# Residue replacements in a minibinder against putative phosphoserine phosphatase 2

The target is putative phosphoserine phosphatase 2 from Clostridia.

Target sequence: MKIGLVRHFRVDLRRTNFMTSEQYNKYISEYDIAKVIENEIVIDKEWDKCYCSSLPRAVYTAKTVYHGPIMITDKLREISTAAWIKTNIPLPYYIWSLLNRIAWVRNSITQPEGKKASLKRINEIVNDILKEEDKNILIVSHAGTMYEIRKILIRKGFKGEWFLKPRNGKLYILKK

Starting binder: GSKLFAHLSPAEKRATKAELAEFVEAEYSGVENGTGDDDYDDDDKAFARAMARISMAILDWILN

Folding the sequences together gives this model.
């Protein structure tokens, strides 16, 4: 069985370095609906089926790179965040990112989804996909979710190219 | 350190710190290696380096 992981194409949205909590939340909302910038990617004919995240950037990427059966699922969506605190004081984007990740790890109600819920849905969809034992499956998703998917696959005996943060529109192959 | 993770054992604190450090490194790596969502110049990369160092100091404080 062969699993191909593809991170959606790069989002065409500028990010400022400093944001209030309202600006951060607005940026996250705009990111979810923004257009993508395509890149060249070679997907061979060996892929039997594609699963993709329900987020527009992933659906567009999947339909661009794959022309066979595509299954769209919310379970492959990105680990989403929201501003942990409310403030009019602009903070660096990276500090918002860290604070909100800490809140996610703690399963804080301030986040759209805590770590427990995120990992549950990711495990569910990966386990369902792995039931298709004789198929080569393409998965179009997001950096955070793909990092978790790769960890699950490694634990199940798959081997493949390592990434900490995957490149947009690049195929990463894991085989068992 | 802070009280955010006071309920965790030393082993759980180390695991949590490693996980959050990986997240910080992934954000920084995306900027440095062009796997992020934008075209980054040298000023952007320098800013991301500084923020990664600050983020790691925060993690040391809250998880020690």
């Amino acid at each position: 069985m062969k699993i191909g992981l593809v991170r959606h194409f790069r989002v065409d949205l500028r990010r400022t370095n400093f944001m209030t909590s309202e600006q951060y939340n607005k940026y996250i909302s705009e990111y979810d609906i923004a257009k993508v910038i395509e890149n060249e990617i070679v997907i061979d004919k060996e892929w039997d089926k594609c699963y993709c995240s329900s987020l527009p950037r992933a659906v567009y990427t999947a339909k661009t790179v794959y022309h066979g059966p595509i299954m769209i699922t919310d379970k492959l969506r990105e680990i989403s965040t929201a501003a942990w605190i409310k403030t009019n004081i602009p903070l660096p984007y990276y500090i918002w990112s860290l604070l909100n990740r800490i809140a996610w790890v703690r399963n804080s109600i301030t986040q759209p989804e805590g770590k427990k819920a995120s990992l549950k849905r990711i495990n569910e969809i990966v386990n369902d996909i792995l039931k298709e034992e004789d198929k080569n499956i393409l998965i179009v998703s997001h950096a955070g979710t793909m990092y978790e998917i790769r960890k699950i696959l490694i634990r199940k005996g798959f081997k493949g190219e390592w990434f900490l943060k995957p490149r947009n529109g690049k195929l990463y192959i894991l085989k068992k | 350190g802070s009280k955010l993770f006071a309920h965790l054992s030393p082993a759980e604190k180390r695991a949590t710190k490693a996980e959050l450090a990986e997240f910080v490194e992934a954000e920084y790596s995306g900027v440095e290696n062009g796997t992020g969502d934008d075209d980054y110049d040298d000023d952007d990369k320098a800013f991301a380096r500084a923020m990664a160092r600050i983020s790691m100091a925060i993690l040391d404080w809250i998880l020690n």

Every structure and binding effect described here is a computed prediction, and none has been measured.

## Step 1

Predicted binding is weaker with the binder replacements F5->W, A26->V, E27->N and D39->R, so the starting design remains the running best. Two salt bridges disappear: N27 trades target K165 for a hydrogen bond to target S97, and R39 leaves target R10. Putting a positive charge beside that arginine is a likely cost. W5 merely keeps the contacts phenylalanine makes.

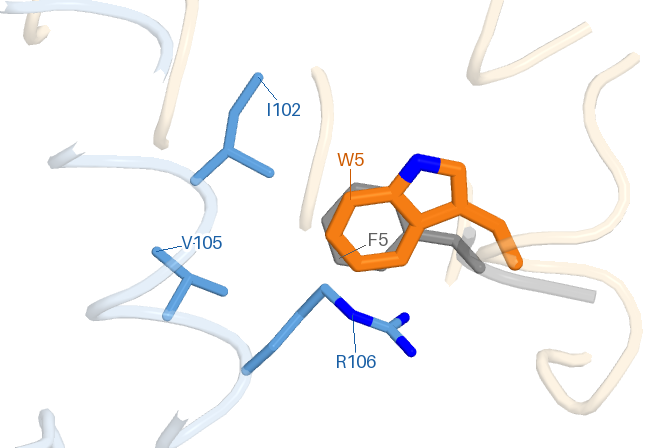
F5->W beside target I102, V105 and R106, with the old side chain gray, the new one orange and target residues blue. Each close-up shows one of several predicted models, with close polar atoms joined by dashes; the discussion ignores those that don't recur across predictions.

## Step 2

With F5->Y, A26->I, D37->E and D39->E, the design ranks worse than the running best. I26 reaches more of the target, and E37 keeps its salt bridge to target R7 while adding target Y31. E39, however, loses the bridge to target R10. Glutamate preserves aspartate's charge but is one carbon longer, which may misplace it in this combination.

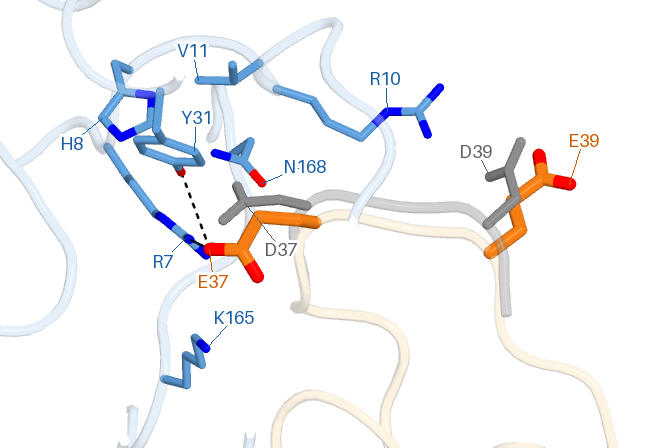
D37->E and D39->E near target R7, R10 and Y31.

## Step 3

E19->D, A26->M, N33->D and T35->S weaken the modelled interaction. D19 still pairs with target K115, but serine, lacking threonine's methyl group, no longer rests against target R167. Binder E27 also loses its salt bridge to target K165, perhaps because M26 now crowds that lysine.

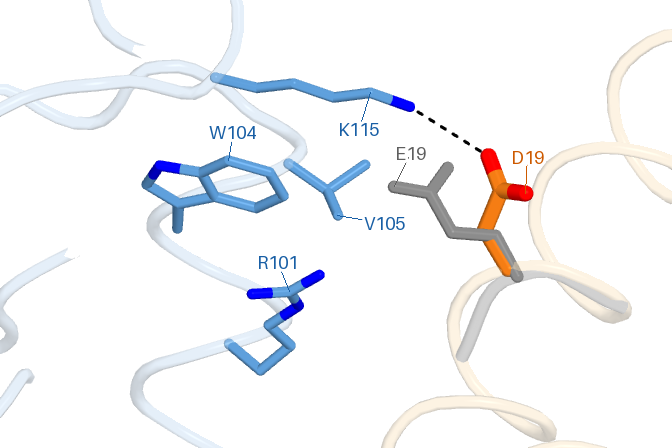
E19->D with target K115, R101, W104 and V105.

## Step 4

After F5->L, E25->P, D37->G and D38->N, the design ranks far worse. The binder has no reliable placement, so its new contacts cannot be read. Proline may distort the first helix, and glycine removes the carboxylate that pairs with target R7.

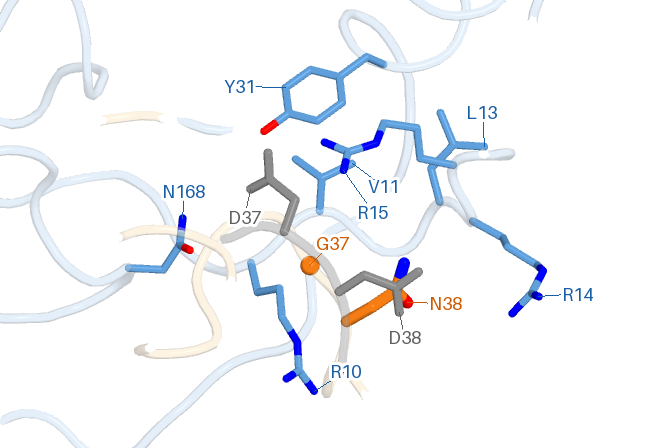
D37->G and D38->N near target R10, R14, R15 and Y31.

## Step 5

E27->N, D41->S and A50->Q leave predicted binding about the same and are not kept. N27 again exchanges the salt bridge with target K165 for a hydrogen bond to target S97, while binder positions 41 and 50 have no lasting contacts before or after. Binder D37 also loses its bridge to target R7, so neither bridge appears indispensable.

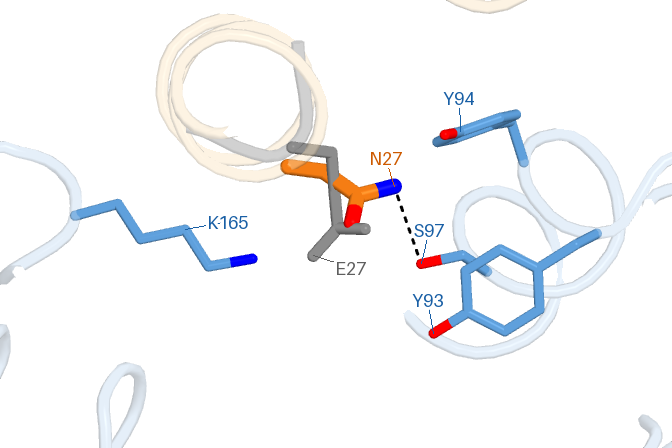
E27->N among target Y94, S97 and K165.

## Step 6

The modelled interface deteriorates sharply with T16->I, L20->F, T35->Y and L59->T. F20 keeps leucine's partners, but the small, polar T59 nearly loses target L98, and Y35 leaves target R167. The salt bridges of binder E27, D37 and D39 all vanish, which suggests that a bulky ring at position 35 may displace the acidic loop between the helices.

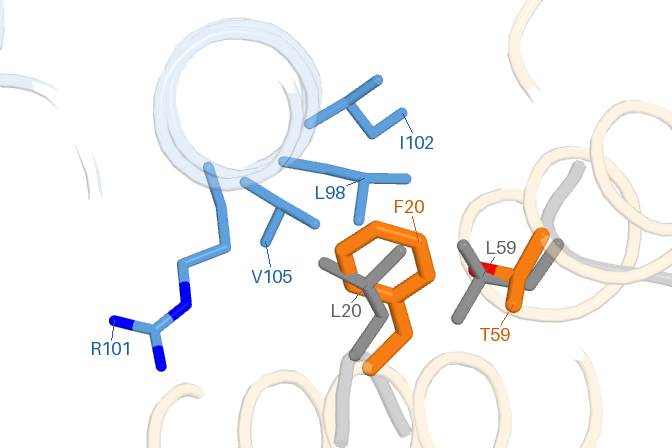
L20->F and L59->T with target L98, R101, I102 and V105.

## Step 7

L4->K, F23->I and F47->I make predicted binding much weaker, with no dependable bound arrangement. In the running best, binder L4 lies against target W84, F23 against target R101, and F47 among target N17, F18, P92 and Y94. Adding a charge and removing two rings plausibly undermines all these patches at once.

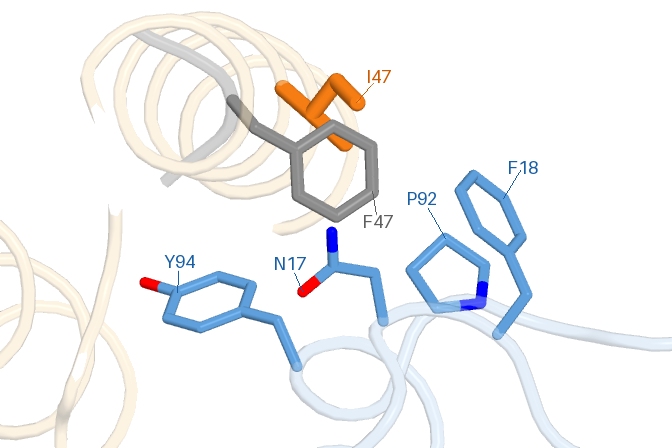
F47->I beside target N17, F18, P92 and Y94.

## Step 8

The combination A26->I, D38->S, A48->M and I58->V ranks far worse. The shorter V58 no longer reaches target L98. M48 still meets target Y94, but binder F47 and M51 lose that ring, as if the longer side chain pushes the second helix away. New polar contacts from binder E22 and Y40 apparently cannot compensate for the lost packing.

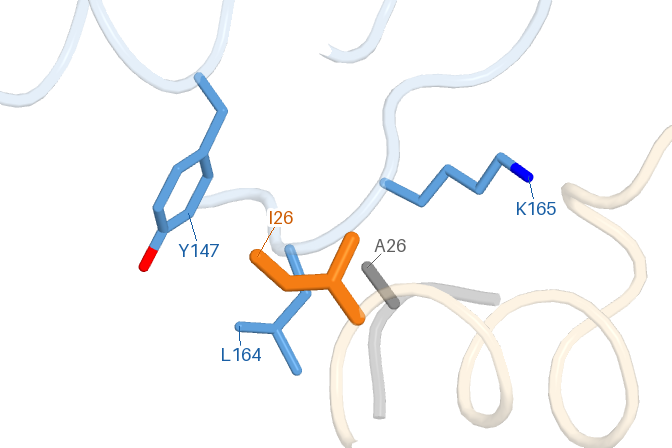
A26->I next to target Y147, L164 and K165.

## Step 9

With F5->Q, E25->F, Y40->E and I54->Y, the modelled interaction gets much weaker. The binder's position is too uncertain for contacts to explain why. One candidate is polar glutamine replacing the ring that covers target I102 and R106.

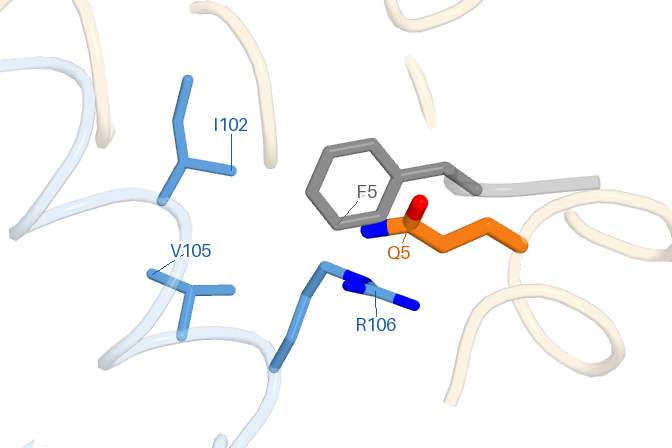
F5->Q, laid onto the earlier design's pose, near target I102, V105 and R106.

## Step 10

L4->Y, E19->Q, E27->D and N33->D give a design that ranks far worse and forms no trustworthy modelled complex. Q19 lacks the charge to bridge to target K115, and tyrosine may fit poorly beside target W84, but both explanations are conjecture.

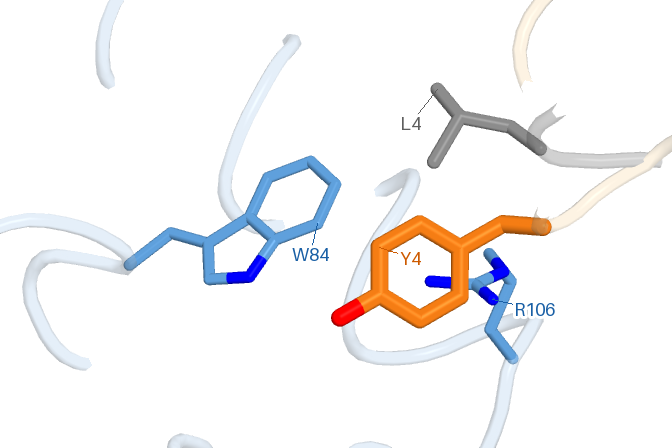
L4->Y, superimposed on the earlier design's pose, beside target W84 and R106.

## Step 11

Predicted binding is essentially unchanged by E25->Q, D38->E, D39->E and I54->V, and the running best stays. E38 gains contact with target R14 and R15, including a hydrogen bond to the latter's backbone, without net benefit. E39 keeps the bridge to target R10 that it loses in step 2, so its fit seems to depend on its neighbours.

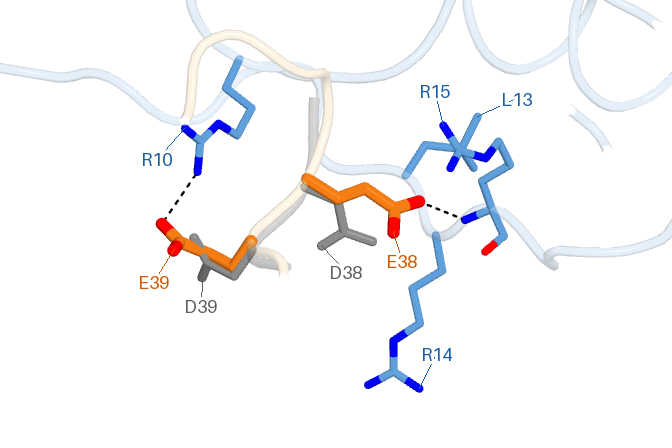
D38->E and D39->E with target R10, L13, R14 and R15.

## Step 12

With G36->D, D38->Y and Y40->H, the modelled interface improves, and this design becomes the running best. D36 forms salt bridges with target R15 and K165, and its backbone hydrogen-bonds to target R10. Where D38 only grazes the target, Y38 lies against target R14 and bonds to the backbone of target R15. H40 stays peripheral.

Nearby, binder G34 gains backbone hydrogen bonds to target R10 and R167, and binder E27 switches from target K165 to S97. Shifting an acid along the loop probably seats it better among these basic residues, although no replacement is tested alone.

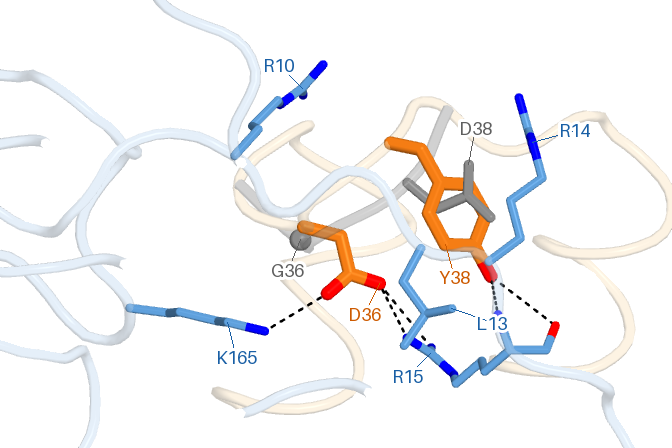
G36->D and D38->Y among target R10, R14, R15 and K165.

## Step 13

G34->E, H40->K and D44->N weaken predicted binding relative to the new running best. Position 34 loses its backbone bonds to target R10 and R167, possibly because they require a conformation that favors glycine. K40 brings a positive charge close to target R10. A new hydrogen bond from N44 to target N17 seems too little to offset these costs.

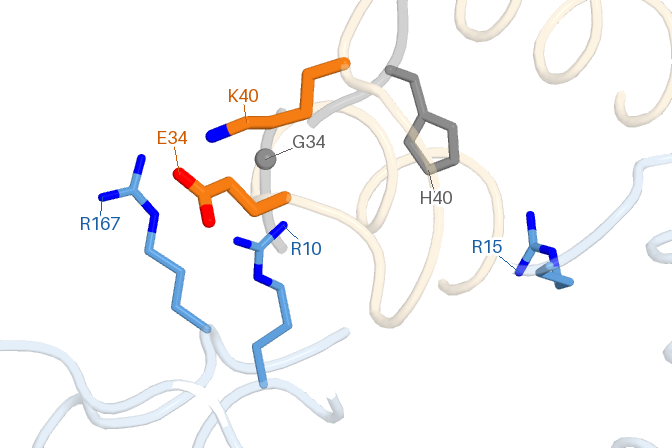
G34->E and H40->K near target R10, R15 and R167.

## Step 14

F23->H, E27->N, Y28->L and D44->E make predicted binding stronger, and all four pass into the running best. Histidine keeps a ring against target R101 and adds hydrogen bonds to the side chain and backbone of target S97, which phenylalanine's ring cannot make. N27 retains the bond to target S97 and also leans on target Y94. L28 and E44 make no persistent contact, so positions 23 and 27 are the likelier contributors, though neither is isolated.

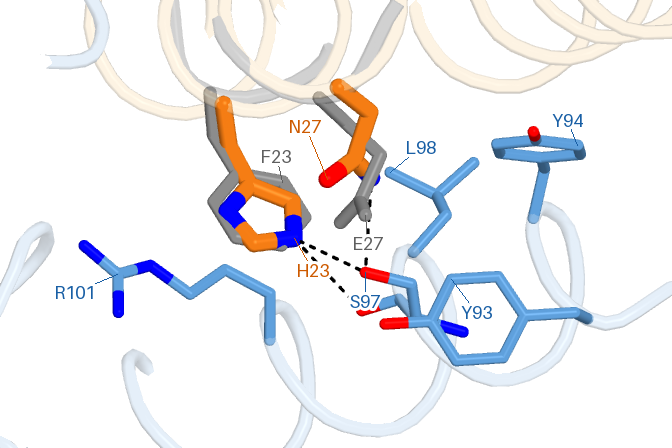
F23->H and E27->N with target Y94, S97 and R101.

## Step 15

The design ranks far worse than the running best after E19->Q, H23->W and D39->W. Q19 reduces the salt bridge with target K115 to a hydrogen bond, and W23 loses the bond to the backbone of target S97. W39 gives up the bridge to target R10, which also loses its bonds to the backbone of binder G34 and D36. D39 may therefore help position that arginine for the whole loop.

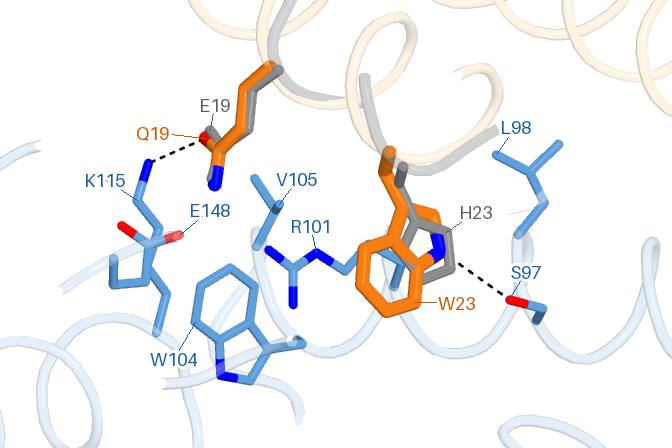
E19->Q and H23->W near target S97, R101 and K115.

## Step 16

L4->M, E19->K, E22->G and D37->E leave the modelled interaction much weaker and the binder's placement unresolved. K19 would face the like charge of target K115, while G22 removes the side chain that bonds to target Y147 and may loosen the helix. In the running best, D37 fits closely among target R10, V11, Y31 and N168, perhaps leaving little room for glutamate.

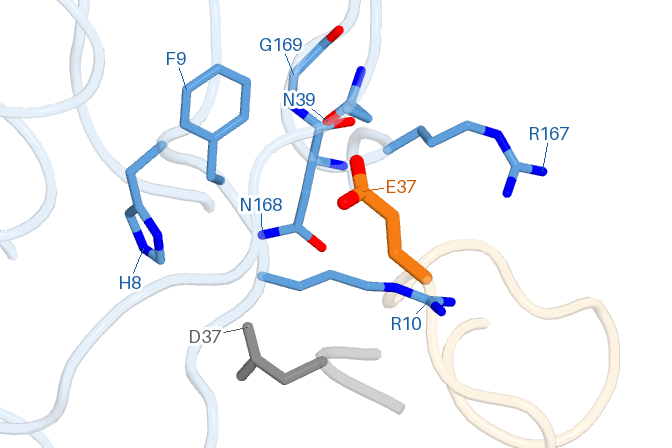
D37->E, overlaid on the earlier design's pose, near target R10, R167 and N168.

## Step 17

The modelled interface deteriorates with L4->I, T35->D and D37->E. I4 loses target W84, and E37 keeps only target Y31 among its partners. D35 gains a salt bridge to target R167 but gives up target K165 and P166, while binder N33 and G34 lose their backbone bonds to that arginine. Precise loop fit seems to matter more than extra negative charge.

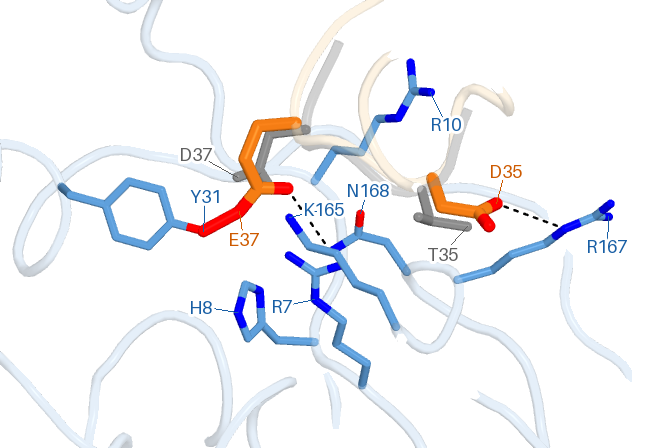
D37->E and T35->D among target R7, Y31, K165 and R167.

## Step 18

H23->W, V31->Y, G34->D and F47->Y make predicted binding far weaker. Here W23 keeps both hydrogen bonds to target S97, so the visible losses lie elsewhere. Y47 withdraws from the patch around target F18, P92 and Y94, which may have no place for its hydroxyl. D34 loses the backbone bond to target R167, echoing step 13. The new tyrosine at binder position 31 bonds to target R15 without rescuing the design.

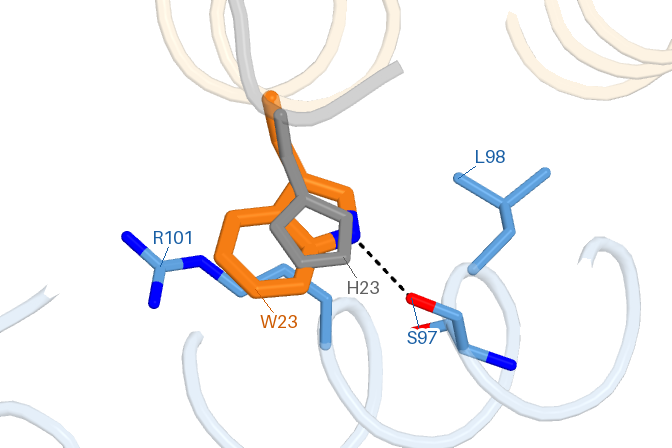
H23->W beside target S97, L98 and R101.

## Step 19

With H23->F, N27->E, T35->D and Y38->G, the design ranks worse and is set aside. F23 loses the hydrogen bonds to target S97, and G38 loses tyrosine's contacts with target L13, R14 and R15. D35 bridges to target K165, but the neighbouring backbone bonds to target R167 again disappear. E27 keeps asparagine's contacts, hinting that this position accepts either residue.

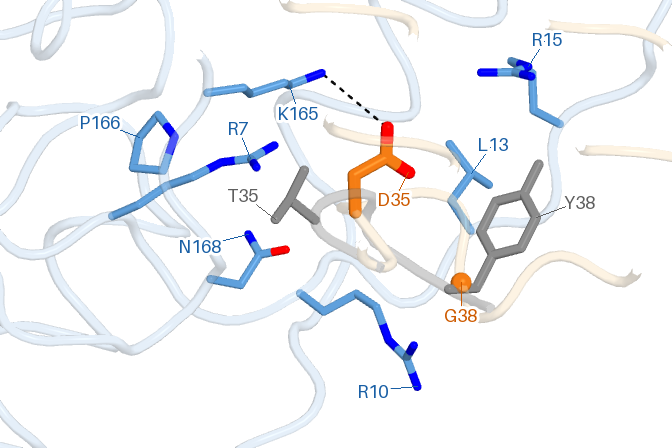
T35->D and Y38->G near target R7, L13, R15 and K165.

## The overall best design

The design from step 14 is the overall best and ranks far better than the start. It carries G36->D, D38->Y and Y40->H from step 12, plus F23->H, E27->N, Y28->L and D44->E, and its interface is predicted with confidence.

Final binder: GSKLFAHLSPAEKRATKAELAEHVEANLSGVENGTDDYDHDDDEKAFARAMARISMAILDWILN

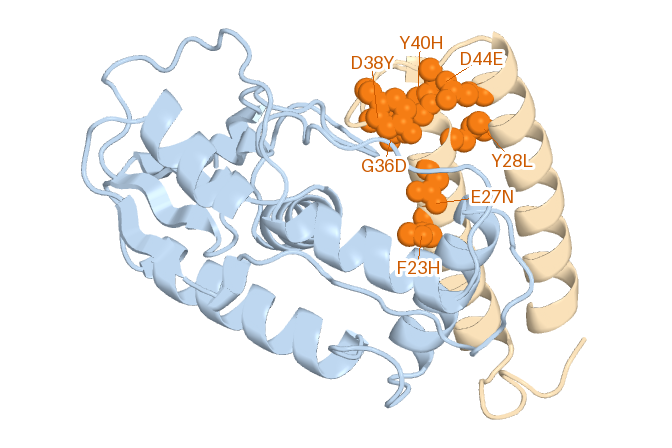
The whole final complex, with the target pale blue, the binder pale orange and side chains that differ from the start as orange spheres.

## What this target wants from a binder

The predictions favor a precisely fitted acidic loop against the target's basic R7, R10, R15, K165 and R167. In the binder, that means glycine at 34 and threonine at 35 for backbone hydrogen bonds, aspartates at 36 and 39 for salt bridges, a compact aspartate at 37, and a side chain at 38, such as tyrosine, that reaches target R14.

Along the binder's first helix, they favor an acid at 19 facing target K115, glutamate at 22 for target Y147, and hydrogen-bonding residues at 23 and 27 for target S97, with histidine also supplying a ring. Hydrophobic contacts complete the interface: binder L4 against target W84, binder F5, L20, I58, L59 and I62 along target L98 and I102, and binder F47, a small A48 and M51 around target Y94.

Because the replacements come in groups, each warning is an inference. The predictions disfavor positive charges near target R10 or K115, replacing binder G34 or T35, proline or glycine within the first helix, and smaller or more polar side chains at the hydrophobic contacts. A new salt bridge is not expected to help when it costs existing packing and backbone hydrogen bonds.